User: The target is a bacterial addiction module antidote protein of the HigA family.

Target sequence: MAKLLKNPHPGEILQEEFLEPLGLSQNALAQAIGVPANRINEIIRGRRGITADTDLRLARFFALSEGYWLRLQNVYDMMEARREVGKAIGKIKPFSASGSAADPPSAPAGRRLYA

Starting minibinder: MYEFEVELEEGVFRLEADEENFTLIIAEIKGKELTEELVKKIAKKAKEKLLKEFKKGFKKDPPFLVVQDEKGNAYVINIKEVKED

Co-folded model of the target and the binder:
């Protein structure tokens, strides 16, 4: 059965989807990737984010794509930021070129949205 | 980025996935309540569509679906483990 995680920090994913199924301890992981055990512990407890340095080490060890953990961290960071600053962001006016009153979202379909 | 839609009774939902591995798939919900039931429905349709239309199995990376709203709520699910009907 697929496990549904609500608002997970990447450390919860590391624990639930990697360490537990593999029977791998935090200390063993820390030793294998050459970082202090306290770093792994703090990540799993949600007290520390995953940085590029840690992503590269975890990606190598678990044979994942580089950036795998950074993408999960980015999801978490955006979620937290939306909760904290969402009202302030709503007050920011989108930039528009001076004198251009007619550049609404009449642009062609979504392919431009991902340039 | 790879964009596709899934159609449910609740509406049409637009999803974005990386093109090479489908390792992270993101859906944003607007104007609807973000619930576990909706997330599971989206996940089932997304898995079905990805497997049928692209004839690819999921790679080594666990593919995660993120369903998020405009308020900072999100659910994350390993879409590979979602059971198809």
């Amino acid at each position: 059965m697929a496990k549904l995680l609500k608002n997970p920090h990447p450390g919860e994913i590391l624990q639930e989807e990697f360490l537990e199924p593999l029977g791998l301890s935090q200390n063993a992981l820390a030793q294998a990737i050459g970082v202090p055990a306290n770093r792994i512990n703090e990540i799993i407890r949600g007290r520390r984010g995953i940085t590029a340095d840690t992503d590269l080490r975890l990606a190598r060890f678990f044979a994942l794509s580089e950036g795998y953990w950074l993408r999960l961290q980015n999801v978490y960071d955006m979620m937290e930021a939306r909760r904290e600053v969402g009202k302030a962001i709503g007050k920011i006016k989108p930039f528009s070129a001076s004198g251009s009153a007619a550049d609404p979202p009449s642009a062609p379909a979504g392919r431009r949205l991902y340039a | 980025m790879y964009e596709f839609e899934v159609e449910l009774e609740e509406g049409v939902f637009r999803l974005e996935a990386d093109e090479e591995n489908f390792t992270l798939i993101i859906a944003e919900i607007k104007g609807k309540e973000l619930t576990e039931e909706l997330v599971k429905k989206i996940a089932k349709k997304a898995k079905e569509k990805l497997l049928k239309e692209f004839k690819k199995g999921f790679k080594k990376d666990p593919p995660f679906l993120v369903v998020q709203d405009e308020k900072g709520n999100a659910y994350v699910i390993n879409i590979k483990e979602v059971k198809e009907d």

All structures and effects on binding here are predicted by a model, and none is measured.

The first design makes the binder replacements E16W and D61F. What happens?

Advisor: Binder Glu16 has no stable contact, while Asp61 lies against target Leu64 and Tyr68 and hydrogen-bonds to Ser65. Computed binding is essentially unchanged, so the start remains the reference for the next design. In a shifted pose, Phe61 meets target Phe18, Leu22 and Phe62, but binder Pro62 loses its contacts, perhaps cancelling the benefit.

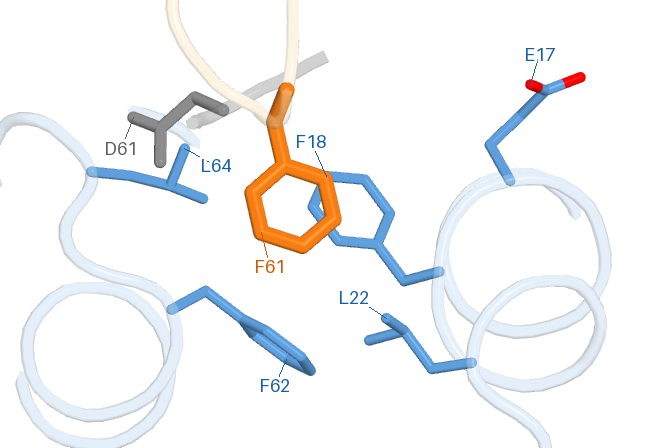
D61F near target Phe18, Leu22 and Phe62 (blue), with the old side chain gray, the new orange, and the old binder overlaid on the new pose. Only one of the repeated predictions is pictured each time, with dashes for its possible hydrogen bonds; the text goes by what most predictions agree on, which may be fewer bonds.

User: What about F64L?

Advisor: Binder Phe64 sits among target Ile13, Glu17, Tyr68 and Leu72. The replacement is a predicted gain and becomes the reference. Leucine only grazes Ile13, Tyr68 and Leu72, while binder Ile77 gains contact with target Leu4. A smaller hydrophobic side chain may let the binder's strands settle better.

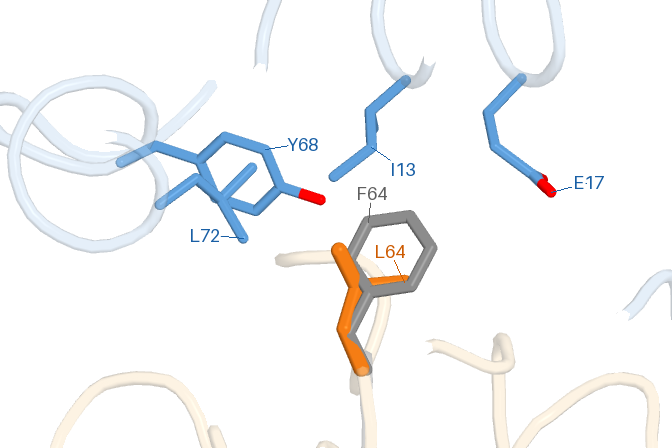
F64L among target Ile13, Glu17, Tyr68 and Leu72.

User: And K60S, V76M and N78Y?

Advisor: Binder Val76 pairs its backbone with target Leu5 and contacts Pro8 and Ile13. Lys60 brushes target Ala63, and Asn78 skims target Ala2, Lys3 and Glu17. Computed binding goes down sharply, with no reliable pose. Bulkier residues might disrupt strand pairing, though no replacement is isolated.

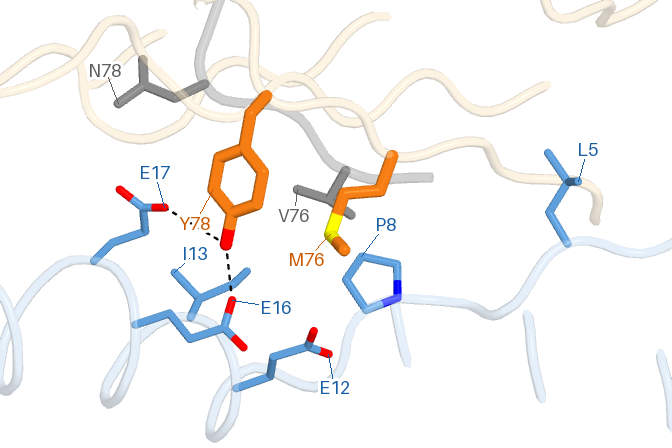
V76M and N78Y near target Leu5, Pro8, Ile13 and Glu17.

User: How do E28D, K60G and I77V fare?

Advisor: Binder Glu28 has no lasting contact, Lys60 brushes target Ala63, and Ile77 rests on target Ala2 and Leu4. They are computed to be neutral, so the reference stays. Val77 keeps Leu4, suggesting that the lost alanine contacts matter little.

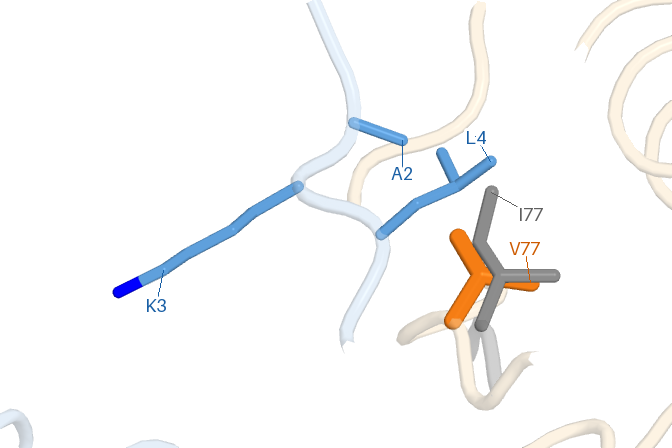
I77V beside target Ala2, Lys3 and Leu4.

User: What do L64M, A74S and V82N do?

Advisor: Binder Leu64 grazes target Ile13, Tyr68 and Leu72, Ala74 hydrogen-bonds through its backbone to target Asn7, and Val82 skims target Ala2. The predicted loss is large, and the pose uncertain. Flexible methionine or polar serine may unsettle the interface strands.

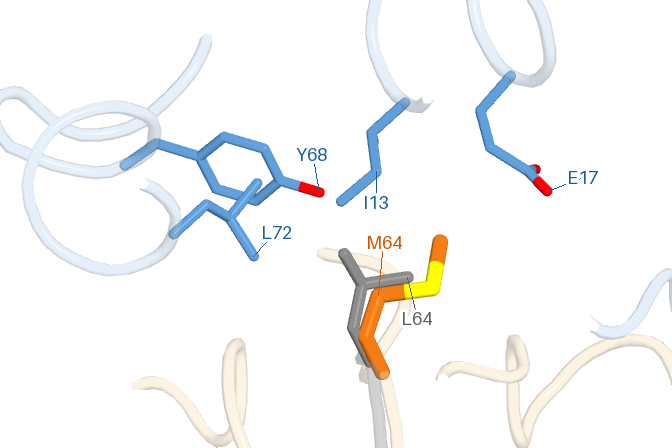
L64M overlaid on the earlier pose, near target Ile13, Glu17, Tyr68 and Leu72.

User: And E20Q with E36M?

Advisor: Binder Glu20, in a loop, lightly meets target Ser65, and helical Glu36 leans on target Leu4. The pair is computed to be strongly unfavorable. Both remove negative charge, but without a dependable pose the cause is unclear.

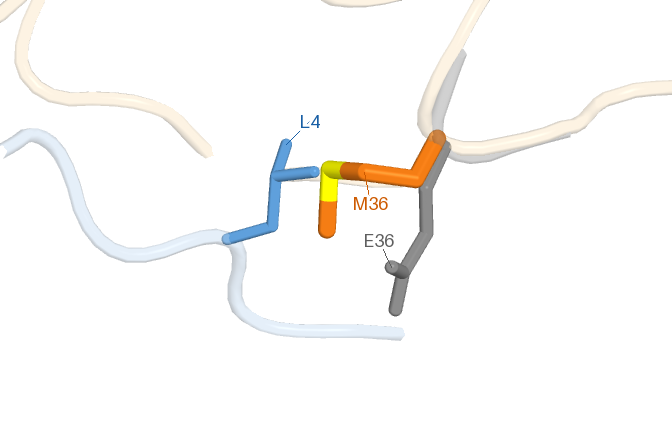
E36M overlaid on the earlier pose, beside target Leu4.

User: What about E70Q and E81L?

Advisor: In the binder's loops, Glu70 grazes target Arg82 and Glu81 contacts target Ala2. This design is predicted to weaken binding greatly and cannot be placed reliably. Lost attraction to the target's arginines might contribute.

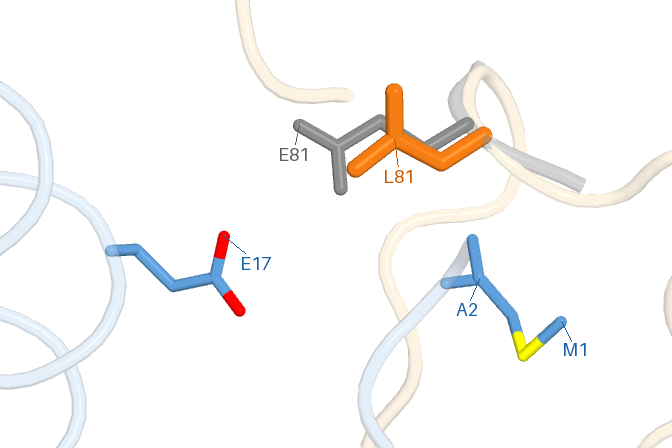
E81L overlaid on the earlier pose, near target Met1, Ala2 and Glu17.

User: What comes of T23S, A43G, D61L and E81D?

Advisor: Binder Thr23 and Ala43 have no stable contacts in the reference, Asp61 skims target Leu64, and Glu81 contacts target Ala2. Computed binding goes up, and all four carry forward. Leu61 reaches target Phe18 and Leu22, Ser23 meets target Tyr68, and Asp81 keeps Ala2. Binder Lys80 forms a salt bridge with target Glu17, although Asp81 puts a like charge nearby. Covering the hydrophobic patch plausibly helps, but the gain belongs to the group.

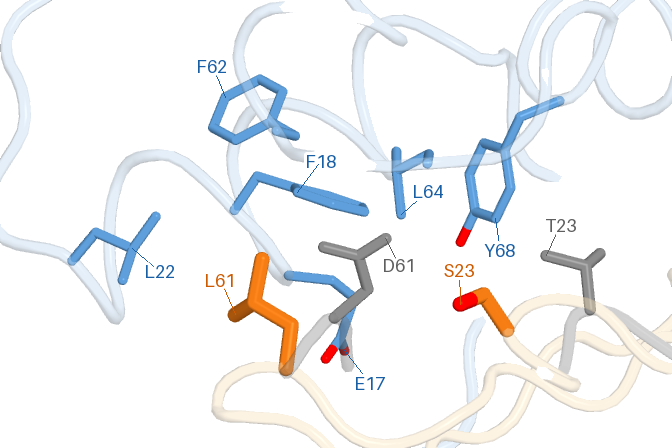
D61L and T23S near target Phe18, Leu22 and Tyr68, with the old binder overlaid on the new pose.

User: And P63I, Q68K and Y75A?

Advisor: Binder Pro63 has no regular partner, Gln68 contacts target Val75, and Tyr75 covers target Leu4 and Lys6. The combination is computed to be favorable and becomes the reference. Lys68 reaches target Met79, Ala75 retains Leu4, and binder Pro62 settles against target Glu17 and Phe18. The Ser23 contact and Lys80 salt bridge disappear, so improved packing may outweigh them.

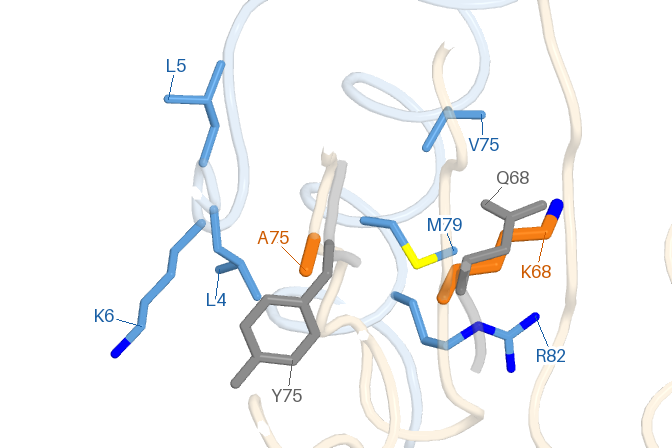
Y75A and Q68K near target Leu4, Lys6, Val75 and Met79.

User: How does L64P with E84I compare?

Advisor: Binder Leu64 now rests against target Glu17, while Glu84 has no stable contact. A large predicted loss follows. Pro64 only grazes target Ile13 and Tyr68, and backbone pairing with target Leu5 and Asn7 is lost. Proline lacks a backbone NH and probably distorts its strand.

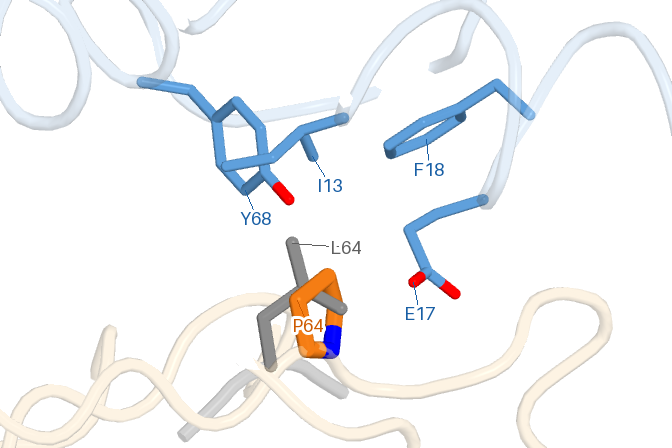
L64P near target Ile13, Glu17, Phe18 and Tyr68.

User: What about D18Y, N21S and D81I?

Advisor: Binder Asp18 hydrogen-bonds to target Ser65, Asn21 brushes that same loop, and Asp81 contacts target Ala2 near Glu17. Computed binding goes down. Tyr18 meets target Arg71 and binder Glu19 takes over Ser65, but Ser21 and Ile81 disengage. Lost contacts with target Leu4, Asn7 and Phe62 may explain the decline.

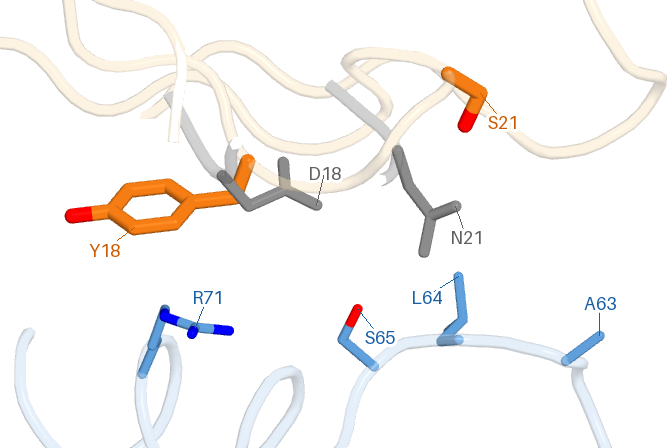
D18Y and N21S near target Ala63, Leu64, Ser65 and Arg71.

User: And F58L alone?

Advisor: Binder Phe58, in a loop, has no persistent target contact. The replacement is predicted to weaken binding substantially. Leucine makes none either, yet binder Leu61 loses target Phe62 and binder Ala74 loses target Asn7. The aromatic ring may support the binder's own shape.

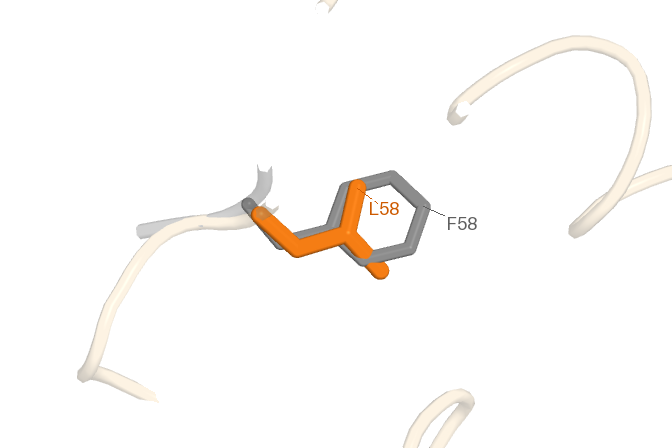
F58L, with no target residue close enough to draw.

User: What does L64K do?

Advisor: Binder Leu64 contacts target Glu17. Lysine is computed to be highly unfavorable, leaving no trustworthy pose. Despite the nearby glutamate, the surroundings are largely hydrophobic, so burying a charge is probably costly.

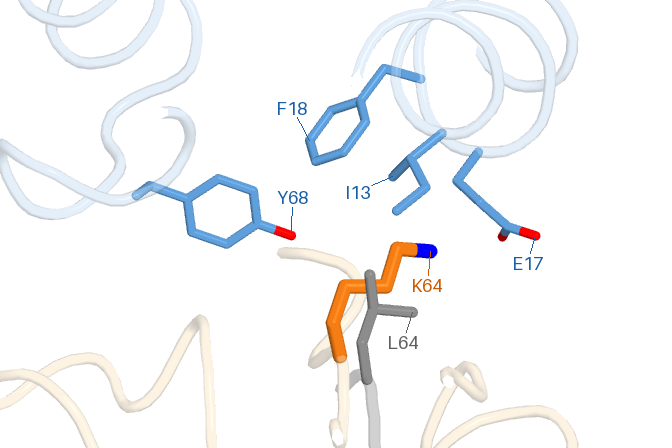
L64K near target Ile13, Glu17, Phe18 and Tyr68.

User: And L64F with G72I?

Advisor: Binder Leu64 contacts target Glu17, and Gly72's backbone hydrogen-bonds to target Arg83. Computed binding falls steeply, and the pose is unresolved. Phenylalanine restores the less favored starting residue, and isoleucine may resist a backbone shape that glycine allows.

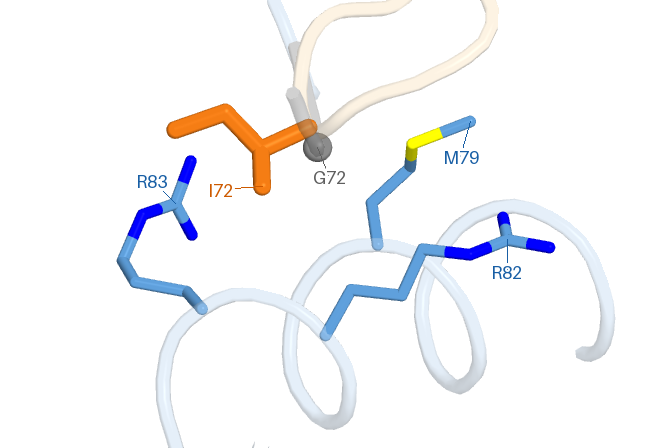
G72I near target Met79, Arg82 and Arg83.

User: How do V82I and E84I fare?

Advisor: In the binder's tail, Val82 skims target Ala2 and Glu84 has no stable contact. The pair is predicted to strengthen binding and becomes the reference. Ile82 still only skims Ala2 and Ile84 finds no partner, so the contacts do not explain the gain.

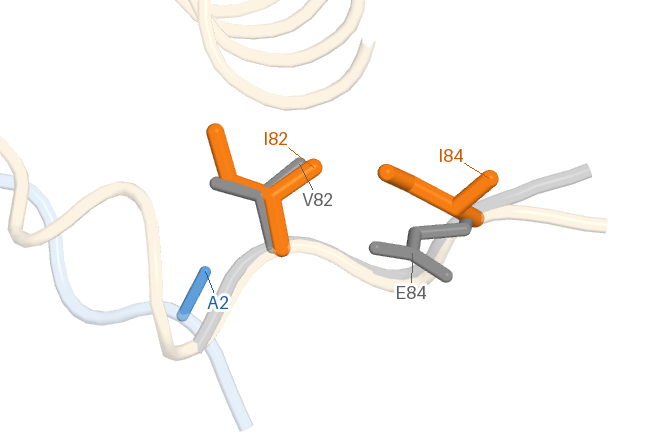
V82I and E84I with target Ala2.

User: What about L24S, I63V, V66I and K68F?

Advisor: Binder Leu24 lies against target Tyr68, Arg71 and Leu72, Val66 against target Val75, and Lys68 against target Met79. Ile63 has no regular partner. The result is a large predicted loss. The pose shifts: Ser24 keeps only Tyr68, Ile66 makes glancing contacts, and Phe68 moves onto target Leu72 and Val75. Shrinking one side chain while enlarging others probably spoils the fit along this target helix.

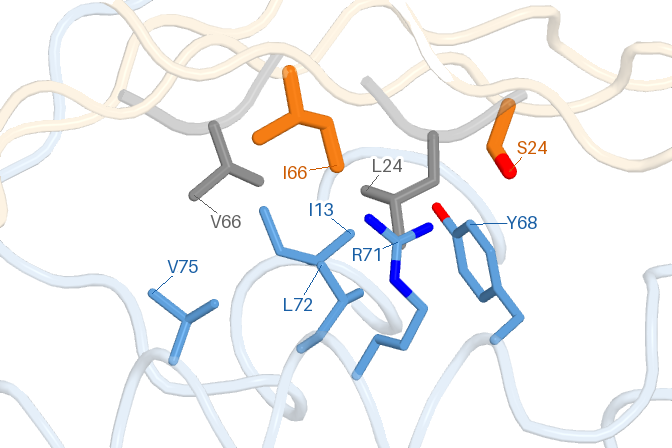
L24S and V66I near target Tyr68, Arg71, Leu72 and Val75.

User: Which design is best overall?

Advisor: It carries T23S, A43G, D61L, P63I, F64L, Q68K, Y75A, E81D, V82I and E84I. Its predicted gain over the start is large, and its interface is modelled with confidence.

Final sequence: MYEFEVELEEGVFRLEADEENFSLIIAEIKGKELTEELVKKIGKKAKEKLLKEFKKGFKKLPILLVVKDEKGNAAVINIKDIKID

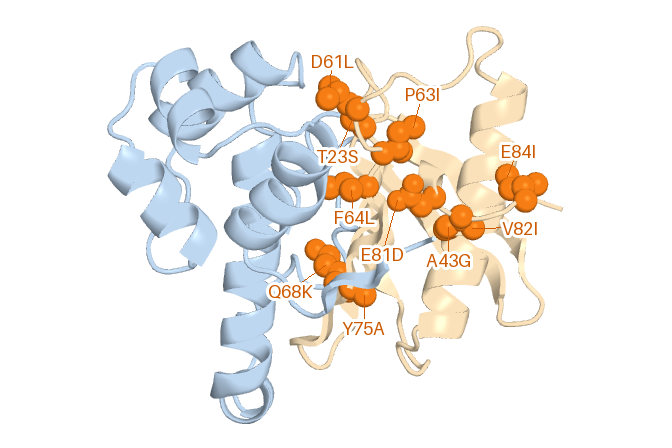
The final complex, with the target pale blue, the binder pale orange, and side chains that differ from the start as orange spheres.

User: What does this target want from a binder?

Advisor: The predictions favor a binder strand whose Ala74 and Val76 pair with the backbone of target Asn7 and Leu5. Compact nonpolar side chains suit this strand, while binder Ala75, Glu36 and Val39 cover target Leu4.

They also favor moderately sized hydrophobic residues against the target's helices: binder Leu24 on target Tyr68, Arg71 and Leu72, Val66 on target Val75, Leu61 on target Phe62, and Pro62 on target Phe18. Leucine at binder position 64 has the clearest support, outperforming phenylalanine and lysine in single replacements. Polar residues suit the rim, where binder Asp18 and Glu20 hydrogen-bond to target Ser65, Asn78 bonds to target Glu17, and Glu28 forms a salt bridge with target Arg82.

The predictions argue against lysine or proline at binder position 64 and against shrinking binder Phe58 to leucine. Less certainly, since these replacements come in groups, they discourage adding bulk at binder positions 72, 76 and 78, making Leu24 small and polar, or removing the acidic side chains around the binder's rim.